Scientist: The target is the bacterial ribonuclease VapC, and the site is a mostly helical surface mixing acidic and hydrophobic side chains. The binder is an antibody Fv.

Target: MMVHLDTSVLVDALTGARRSFPPLERAVSRGHVIAISALALYEWVRGPRTPEEREDQEALLPSGEARGFGPAEAVRAADLYRALKRARGRDMDIAIAACALEHGARLWTLNPDDFQDIPGLRLYGDELKG

Starting design: VH: QVQLVQSGAEVKKPGSSVKVSCKASGYTSVLYIISWVRQAPGQGLEWIGGIGVHYGRTNYNAKFQGRVTITVDKSTTTAYMELSSLRSEDTAVYFCARSELPNRNYAMDVWGQGTTVTVSS VL: DIQMTQSPSSLSASVGDRVTITCKASQSINNHLAWYQQKPGKAPKFLIYAASSLDSGVPDRFSGSGSGTDFTLTISSLQPEDFATYFCQQSSFKSSTFGQGTKLEIK

Computed backbone of the complex, before any changes:
């Protein structure tokens, strides 16, 4: 299946203790396709990344393969914004969710509570397959 | 133990092509780089290029750009390097090597045994 | 393109000697430098990454130092099995360059 990583998983996989890297490797070995949206790429790059961390991200999830945020994603993000009881201040998360929905992907995040109320969105969990 | 096993020696005529294989065996991560490095007789190591196995993204030494193609078949865990328009100066031992993501700054921690390619008329 | 220059090209030494091999990059590569040992007829053997970090199983008589452009491999007390050719490498996914090698021979 297609799995979009949000920024939290990407950071946790490639920086510090790299706790998310083994589960990410297992997902790929099981045949899942991992990707990031251009929005997650933006959040990654604007953060305090070393040149080494950028090279690791390019080798693992090349910027040129990031999933775009175009008109279809924009319309879906707007529809989600209007449907949510509490959308203000969540523009980036809503846009990332819209991208996952438009690409038929599950979203992998370390912050599932931030996405639980988004209609139609399915989350990826290492222990909760299927 | 991870091992890289390469295809056997090749004797080629000038102007032809050679395709060398590199099969990974043992337990291997699916997130790694395969690089190709050659060594002409009595000479040092020369990086040819590499491939990120997951997305198939390649990077090549500019010296070989246009003559080399590196590919991977994930179903067989085998990487290939094809060098075209061979000349006598392409006579060398060709090595494949692995770098594991995201560790060790892309140092090549596992090497194949080498494949001797001889180009002569 | 980054050029890697090793010095010396060859070196004669005796068992027990301390030896030093240098590697100079044409521009800063931070700590993206690896060292390899190669014996005749064999594939290179990985020794050091990140300029100074030894691979598991490499004897502690080997050490690496440096950052930026100037790097050093040191063998503190040479053993018979250490006679080989040594290569530095600017290690990177985008592009990589090896030094020309340093042949370490028994005196």
């Amino acid at each position: 299946m297609m799995v979009h990583l949000d920024t939290s998983v990407l950071v946790d996989a490639l920086t510090g203790a790299r706790r998310s890297f083994p589960p990410l490797e297992r997902a790929v070995s099981r045949g899942h396709v991992i990707a990031i949206s251009a929005l997650a790429l933006y959040e990654w790059v604007r953060g305090p990344r070393t040149p080494e961390e950028r090279e690791d991200q390019e080798a693992l999830l090349p910027s040129g393969e990031a999933r775009g945020f175009g008109p279809a994603e924009a319309v879906r993000a707007a529809d989600l914004y209007r449907a949510l009881k509490r959308a203000r201040g969540r523009d980036m998360d809503i846009a990332i969710a819209a991208c996952a929905l438009e690409h038929g992907a599950r979203l992998w995040t370390l912050n599932p509570d931030d996405f639980q109320d988004i209609p139609g969105l399915r989350l990826y969990g290492d222990e909760l397959k299927g | 133990q991870v091992q890289l096993v390469q295809s056997g020696a090749e004797v080629k005529k000038p102007g032809s092509s050679v395709k060398v294989s590199c099969k990974a065996s043992g337990y291997t991560s699916v997130l790694y780089i395969i690089s190709w490095v050659r060594q002409a007789p009595g000479q040092g190591l020369e990086w040819i290029g590499g491939i990120g196995v997951h997305y198939g993204r390649t990077n090549y030494n500019a010296k070989f750009q246009g003559r080399v193609t590196i590919t991977v078949d994930k179903s067989t865990t085998t990487a290939y390097m094809e060098l075209s328009s061979l000349r006598s100066e392409d006579t060398a031992v060709y090595f494949c090597a692995r770098s594991e993501l995201p560790n060790r700054n892309y140092a090549m921690d596992v090497w194949g045994q080498g494949t001797t390619v001889t180009v002569s008329s | 393109d980054i050029q890697m220059t090793q010095s010396p090209s060859s070196l004669s030494a005796s068992v027990g000697d301390r030896v030093t091999i240098t590697c100079k990059a044409s521009q800063s590569i931070n700590n993206h430098l690896a060292w390899y040992q190669q014996k005749p007829g064999k594939a290179p053997k990985f020794l050091i990454y990140a300029a100074s970090s030894l691979d598991s199983g490499v004897p502690d008589r080997f050490s690496g130092s440096g950052s930026g452009t100037d790097f050093t491999l040191t063998i503190s007390s040479l053993q018979p099995e250490d006679f080989a050719t040594y290569f530095c490498q600017q290690s990177s996914f985008k592009s990589s360059t090896f030094g020309q090698g340093t042949k370490l021979e028994i005196k």

Colleague: Every structure and binding outcome here comes from computation, not experiment. Numbering is sequential along each chain. Binder residues carry VH or VL, and the rest are the target's. Each mutant is compared with the template, the best design so far.

Scientist: VL Ser92 hydrogen-bonds to Glu55. What does VL Ser92Arg do?

Colleague: Predicted affinity decreases sharply, and no reliable pose emerges. Arginine's charge suits this acidic patch, so its bulk is probably the trouble.

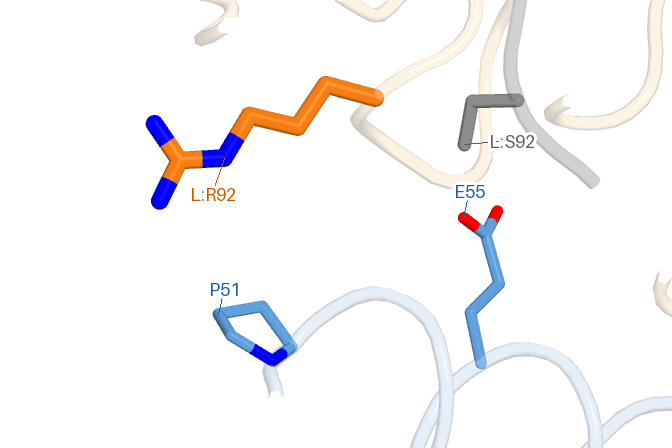
VL Ser92Arg is overlaid on the template's pose near Pro51 and Glu55, with the old side chain gray, the new one orange and target residues blue. Only one of the repeated predictions is pictured each time, with dashes for its possible hydrogen bonds; the text follows the consensus of the predictions, so the two can differ.

Scientist: And VH Ser29Ile, where the serine hydrogen-bonds to Glu25?

Colleague: It is predicted to impair binding. The binder's placement becomes uncertain, perhaps because a branched side chain crowds Glu25.

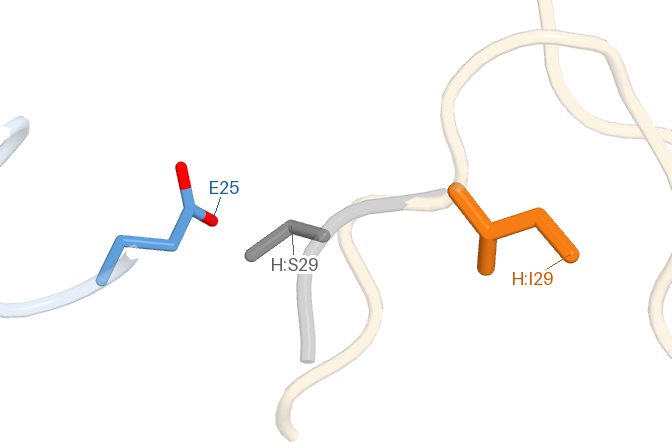
VH Ser29Ile is overlaid on the template's pose beside Glu25.

Scientist: VL Asn31 only grazes Glu52. What about VL Asn31Phe?

Colleague: That mutant is less likely to bind, by the model. It has no dependable pose, and so faint an original contact doesn't explain why.

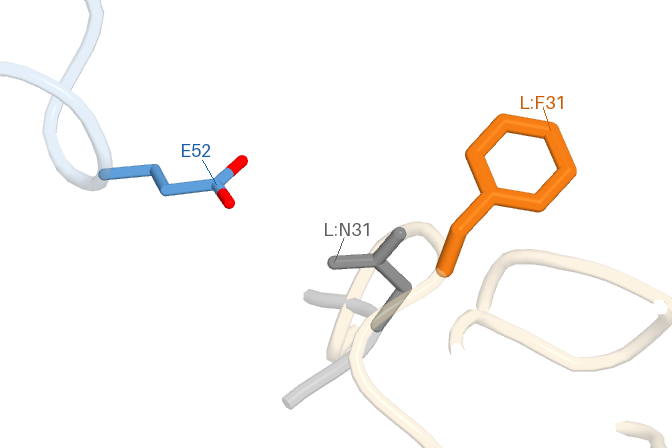
VL Asn31Phe is shown with Glu52.

Scientist: VH Arg57 forms a salt bridge with Glu58 and rests against Pro62. How does VH Arg57Asn fare?

Colleague: Predicted affinity increases greatly, making this the template. Asparagine keeps the Pro62 contact and hydrogen-bonds to the backbone of Glu58 and Ala59. A short amide may fit this stretch better than a long, flexible cation.

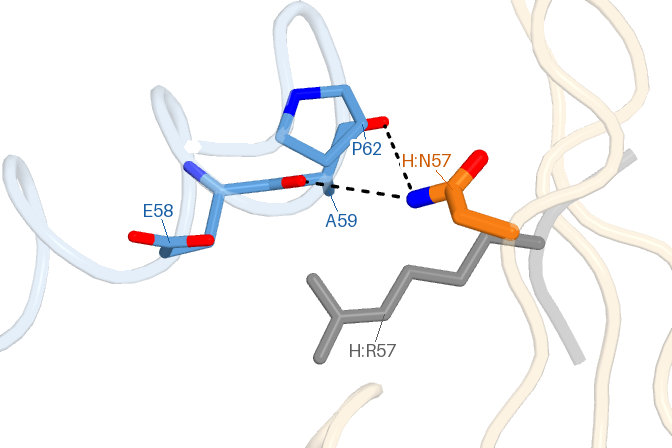
VH Arg57Asn is shown with Glu58, Ala59 and Pro62.

Scientist: VH Leu101 contacts Ala59 and Leu60, while VH Pro102 meets Arg18, Phe21 and Asp56. What of VH Leu101Ile + VH Pro102Gly?

Colleague: The modelled interface improves, and both edits carry forward. Isoleucine keeps leucine's partners, and the glycine backbone hydrogen-bonds to Arg18. VH His54 gains hydrogen bonds to the Ala59 and Leu60 backbone, though it and VH Tyr55 release Ile34. The loops may be resettling, but neither edit can be credited alone.

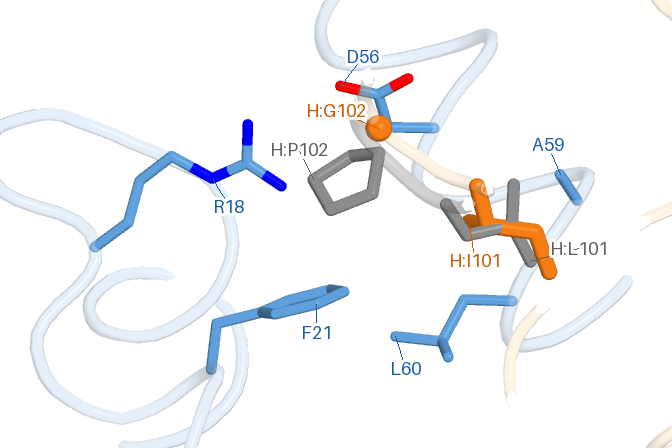
VH Leu101Ile + VH Pro102Gly is shown with Arg18, Phe21, Asp56, Ala59 and Leu60.

Scientist: Suppose VH Ser29Lys + VL Ser92Trp replaces the serines bonded to Glu25 and Glu55?

Colleague: Binding is predicted to be severely impaired, with no trustworthy pose. Either position may lack room for a large side chain.

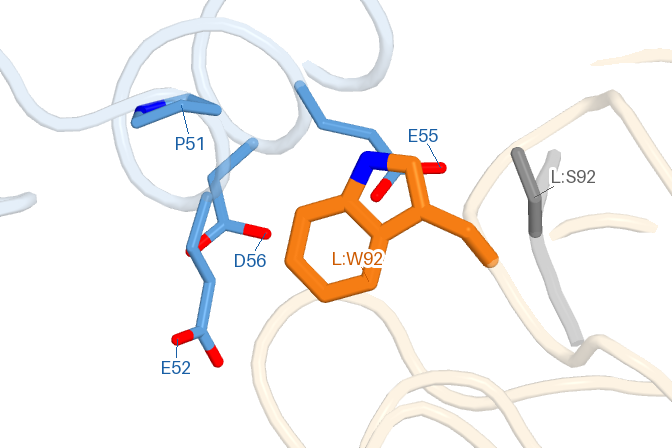
VL Ser92Trp is overlaid on the template's pose near Pro51, Glu52, Glu55 and Asp56.

Scientist: VH Leu31 nestles among Phe21, Glu25, Val28 and Leu60, and VH Gly102 bonds to Arg18. What happens with VH Leu31Asn + VH Gly102Glu?

Colleague: The modelled interface deteriorates badly, leaving the pose unresolved. Asparagine probably suits that greasy patch poorly, and glutamate may strain the loop or repel Asp56.

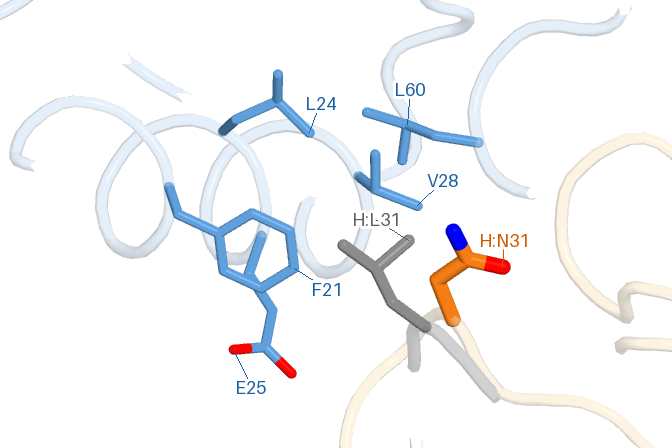
VH Leu31Asn is overlaid on the template's pose among Phe21, Glu25, Val28 and Leu60.

Scientist: VH Tyr55 lies against Pro62 and Glu65. VH Tyr106 covers Glu55 and Ala59 and hydrogen-bonds to Asp56. And VH Tyr55Leu + VH Tyr106Glu?

Colleague: Predicted affinity decreases. Leucine only skims the target, and glutamate sits close to Asp56. Repulsion is plausible, though the edits' effects aren't separated.

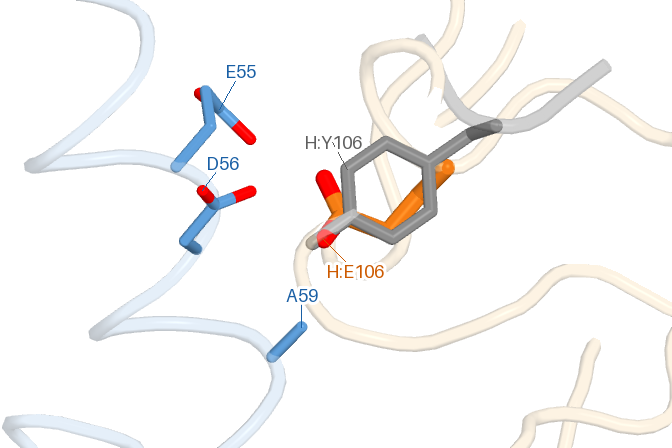
VH Tyr106Glu is shown with Glu55, Asp56 and Ala59.

Scientist: What about VH Tyr106Asn alone, at that same Glu55, Asp56 and Ala59 patch?

Colleague: By the model, it is far less likely to bind. Asparagine still hydrogen-bonds to Asp56 but loses Glu55 and Ala59, suggesting that the ring's packing matters.

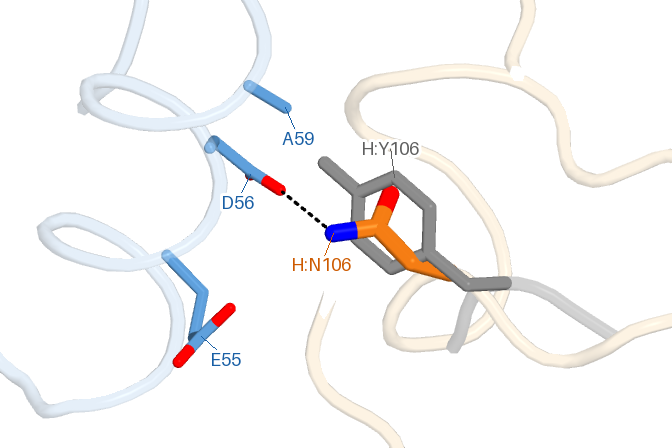
VH Tyr106Asn is shown with Glu55, Asp56 and Ala59.

Scientist: And VH Tyr55Asn, replacing the ring against Pro62 and Glu65?

Colleague: It is predicted to improve binding and joins the template. Asparagine just brushes Ala59, Leu60 and Pro62. VH Asn57 loses its Ala59 bond, while VL Phe93 trades a backbone hydrogen bond to Glu55 for packing against Glu55 and Glu58. Less bulk may let the binder seat better elsewhere.

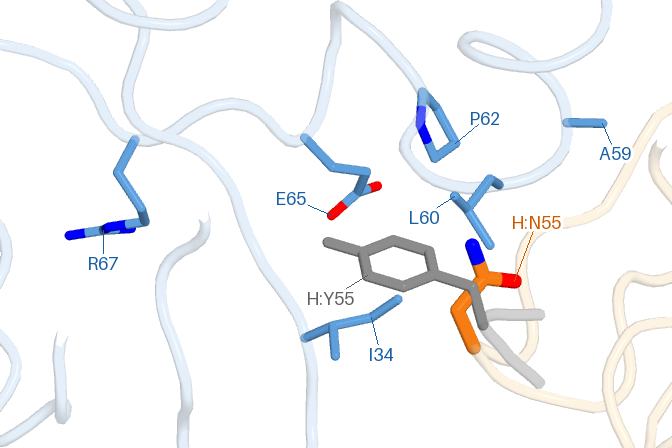
VH Tyr55Asn is shown with Ala59, Leu60, Pro62 and Glu65.

Scientist: VH Val30 touches the target's Val28 and Ser29, and VH Tyr106 still spans Glu55, Asp56 and Ala59. How does VH Val30Phe + VH Tyr106Asp do?

Colleague: There is a large decrease in predicted affinity. Phenylalanine keeps valine's partners, but aspartate loses the ring's packing and puts negative charge beside Glu55 and Asp56, making it the likelier cause.

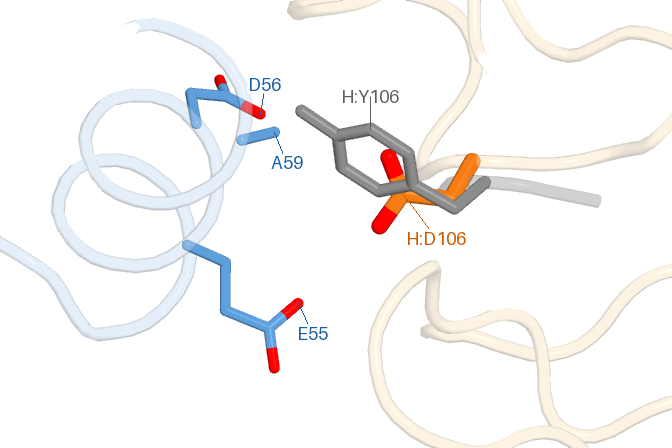
VH Tyr106Asp is shown with Glu55, Asp56 and Ala59.

Scientist: VH Ser29Ala removes the hydroxyl that bonds to Glu25. What follows?

Colleague: Predicted affinity is essentially unchanged, so the template keeps serine. Alanine hardly reaches Glu25, but the backbones of VH Val30 and VH Leu31 now hydrogen-bond to it. Smallness seems to matter more than the hydroxyl.

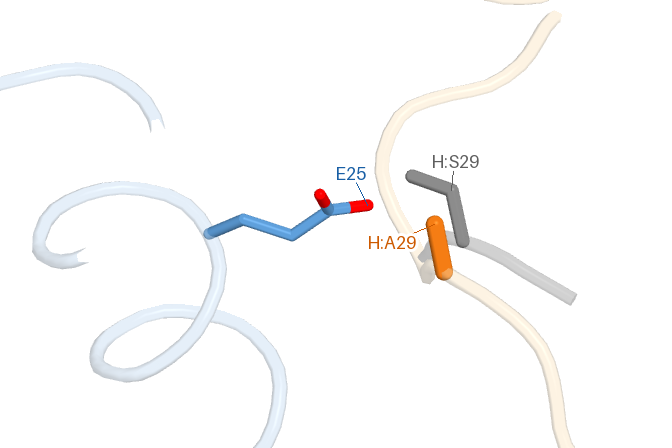
VH Ser29Ala is shown with Glu25.

Scientist: VL Phe93 lies across Glu55, Glu58 and Ala59. What about VL Phe93Arg?

Colleague: The modelled interface deteriorates. Arginine keeps those partners, adding a salt bridge to Glu58 and a backbone hydrogen bond to Glu55, so the contacts don't explain the result.

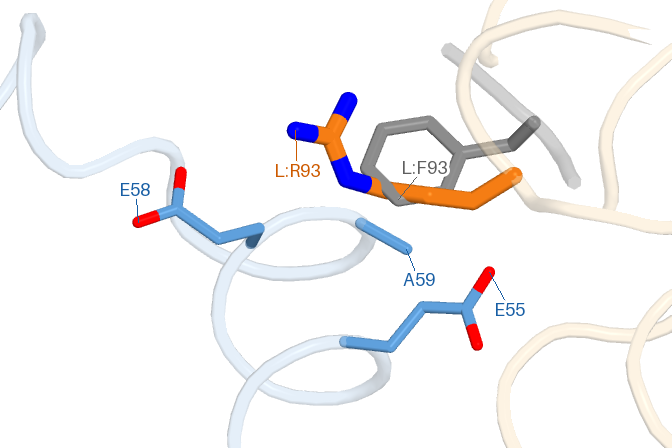
VL Phe93Arg is shown with Glu55, Glu58 and Ala59.

Scientist: And VH Ser29Tyr + VL Phe93Lys, changing Glu25's partner along with that same ring?

Colleague: Together they are predicted to impair binding greatly. Tyrosine finds no lasting contact, while lysine keeps the ring's partners without a salt bridge. Losing the Glu25 bond and the aromatic surface may both contribute.

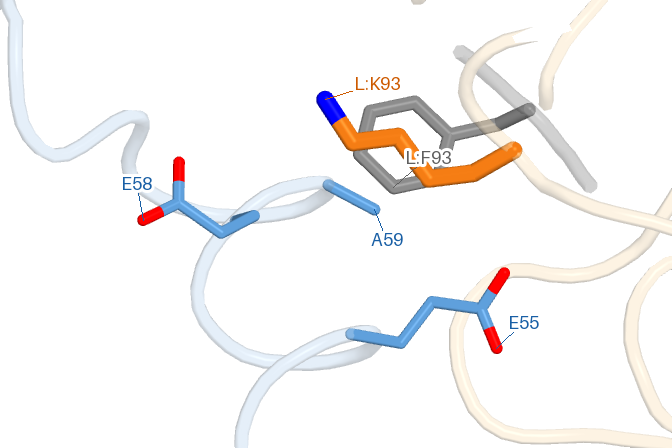
VL Phe93Lys is shown with Glu55, Glu58 and Ala59.

Scientist: VH Val30 meets the target's Val28 and Ser29, and VH Asn55 skims Ala59, Leu60 and Pro62. What does VH Val30Tyr + VH Asn55Trp give?

Colleague: A mutant much less likely to bind, by the model. Tyrosine retains only Val28. Tryptophan reaches Val33, Ala35, Pro62 and Glu65, but VH His54 loses Leu60, so the large ring may displace its own loop.

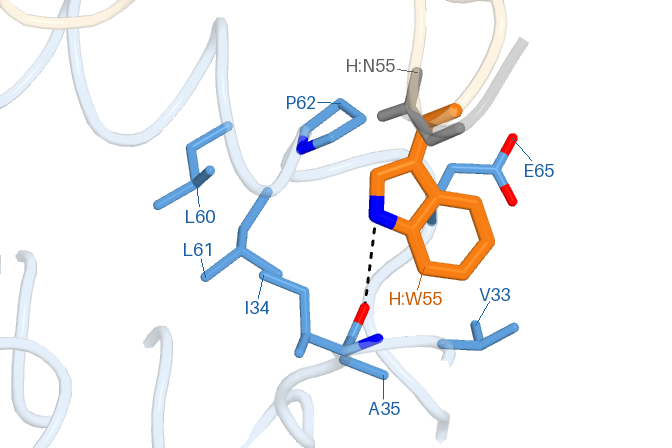
VH Asn55Trp is shown with Val33, Ala35, Leu60, Pro62 and Glu65.

Scientist: VH Leu31 sits in the patch around Phe21, and VL His32 lightly touches Glu52 and Glu55. What of VH Leu31Ile + VL His32Arg?

Colleague: Predicted affinity decreases. Isoleucine keeps leucine's partners and adds Leu24, and arginine forms a salt bridge with Glu55. These contacts leave the loss unexplained.

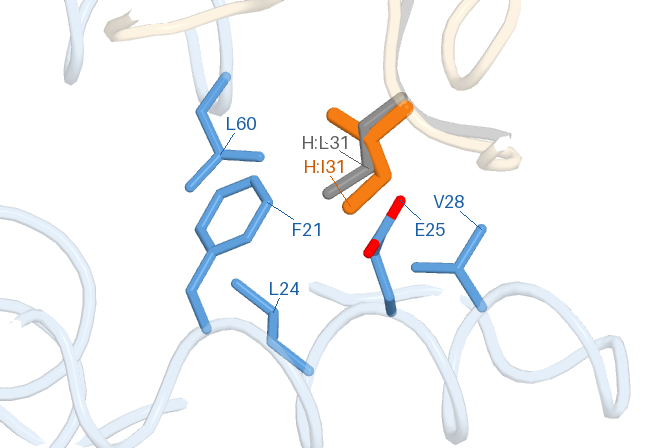
VH Leu31Ile is shown with Phe21, Leu24, Glu25, Val28 and Leu60.

Scientist: And VH Leu31His, where leucine contacts Phe21, Glu25, Val28 and Leu60?

Colleague: The modelled interface deteriorates sharply. Histidine touches Leu24, Glu25 and Leu60 but loses Phe21 and Val28. A flat, polar ring probably fills this hydrophobic patch poorly.

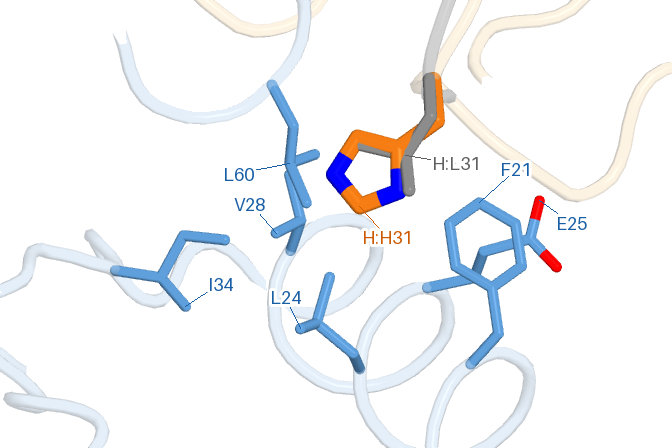
VH Leu31His is shown with Phe21, Leu24, Glu25, Val28 and Leu60.

Scientist: Which design ranks highest overall?

Colleague: The one with VH Tyr55Asn + VH Arg57Asn + VH Leu101Ile + VH Pro102Gly. Its predicted affinity is far above the start's, and its interface is modelled with confidence.

Final design: VH: QVQLVQSGAEVKKPGSSVKVSCKASGYTSVLYIISWVRQAPGQGLEWIGGIGVHNGNTNYNAKFQGRVTITVDKSTTTAYMELSSLRSEDTAVYFCARSEIGNRNYAMDVWGQGTTVTVSS VL: DIQMTQSPSSLSASVGDRVTITCKASQSINNHLAWYQQKPGKAPKFLIYAASSLDSGVPDRFSGSGSGTDFTLTISSLQPEDFATYFCQQSSFKSSTFGQGTKLEIK

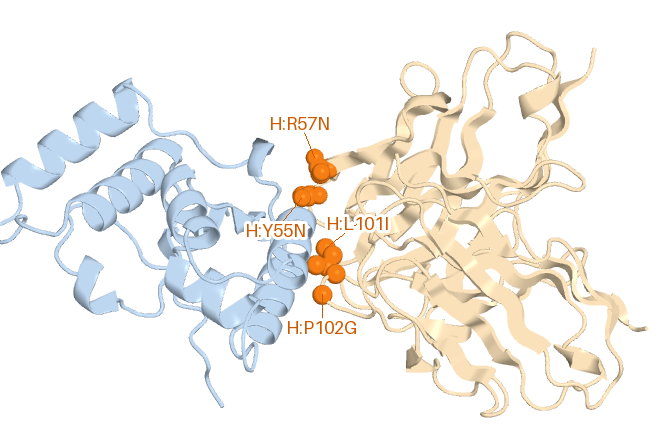
The final complex has the target in pale blue, the binder in pale orange and the side chains that differ from the start as orange spheres.

Scientist: So what does this target want from a binder?

Colleague: The predictions favor hydrophobic and aromatic packing: VH Leu31 among Phe21, Val28 and Leu60, and the rings of VH Tyr106 and VL Phe93 over Glu55 and Ala59, with the tyrosine also bonding to Asp56. VH Val30 and VH Ile101 extend that packing, while VH His54 bonds to the Leu60 backbone and VH Gly102 to Arg18. They also favor compact asparagines at VH 55 and 57, serine or alanine at VH 29, and serine at VL 92.

They disfavor bulk at VH 29 and VL 92, polar residues at VH 31, and acidic or short side chains at VH 106. Acidic as the site is, no mutant that adds arginine or lysine is predicted to improve binding.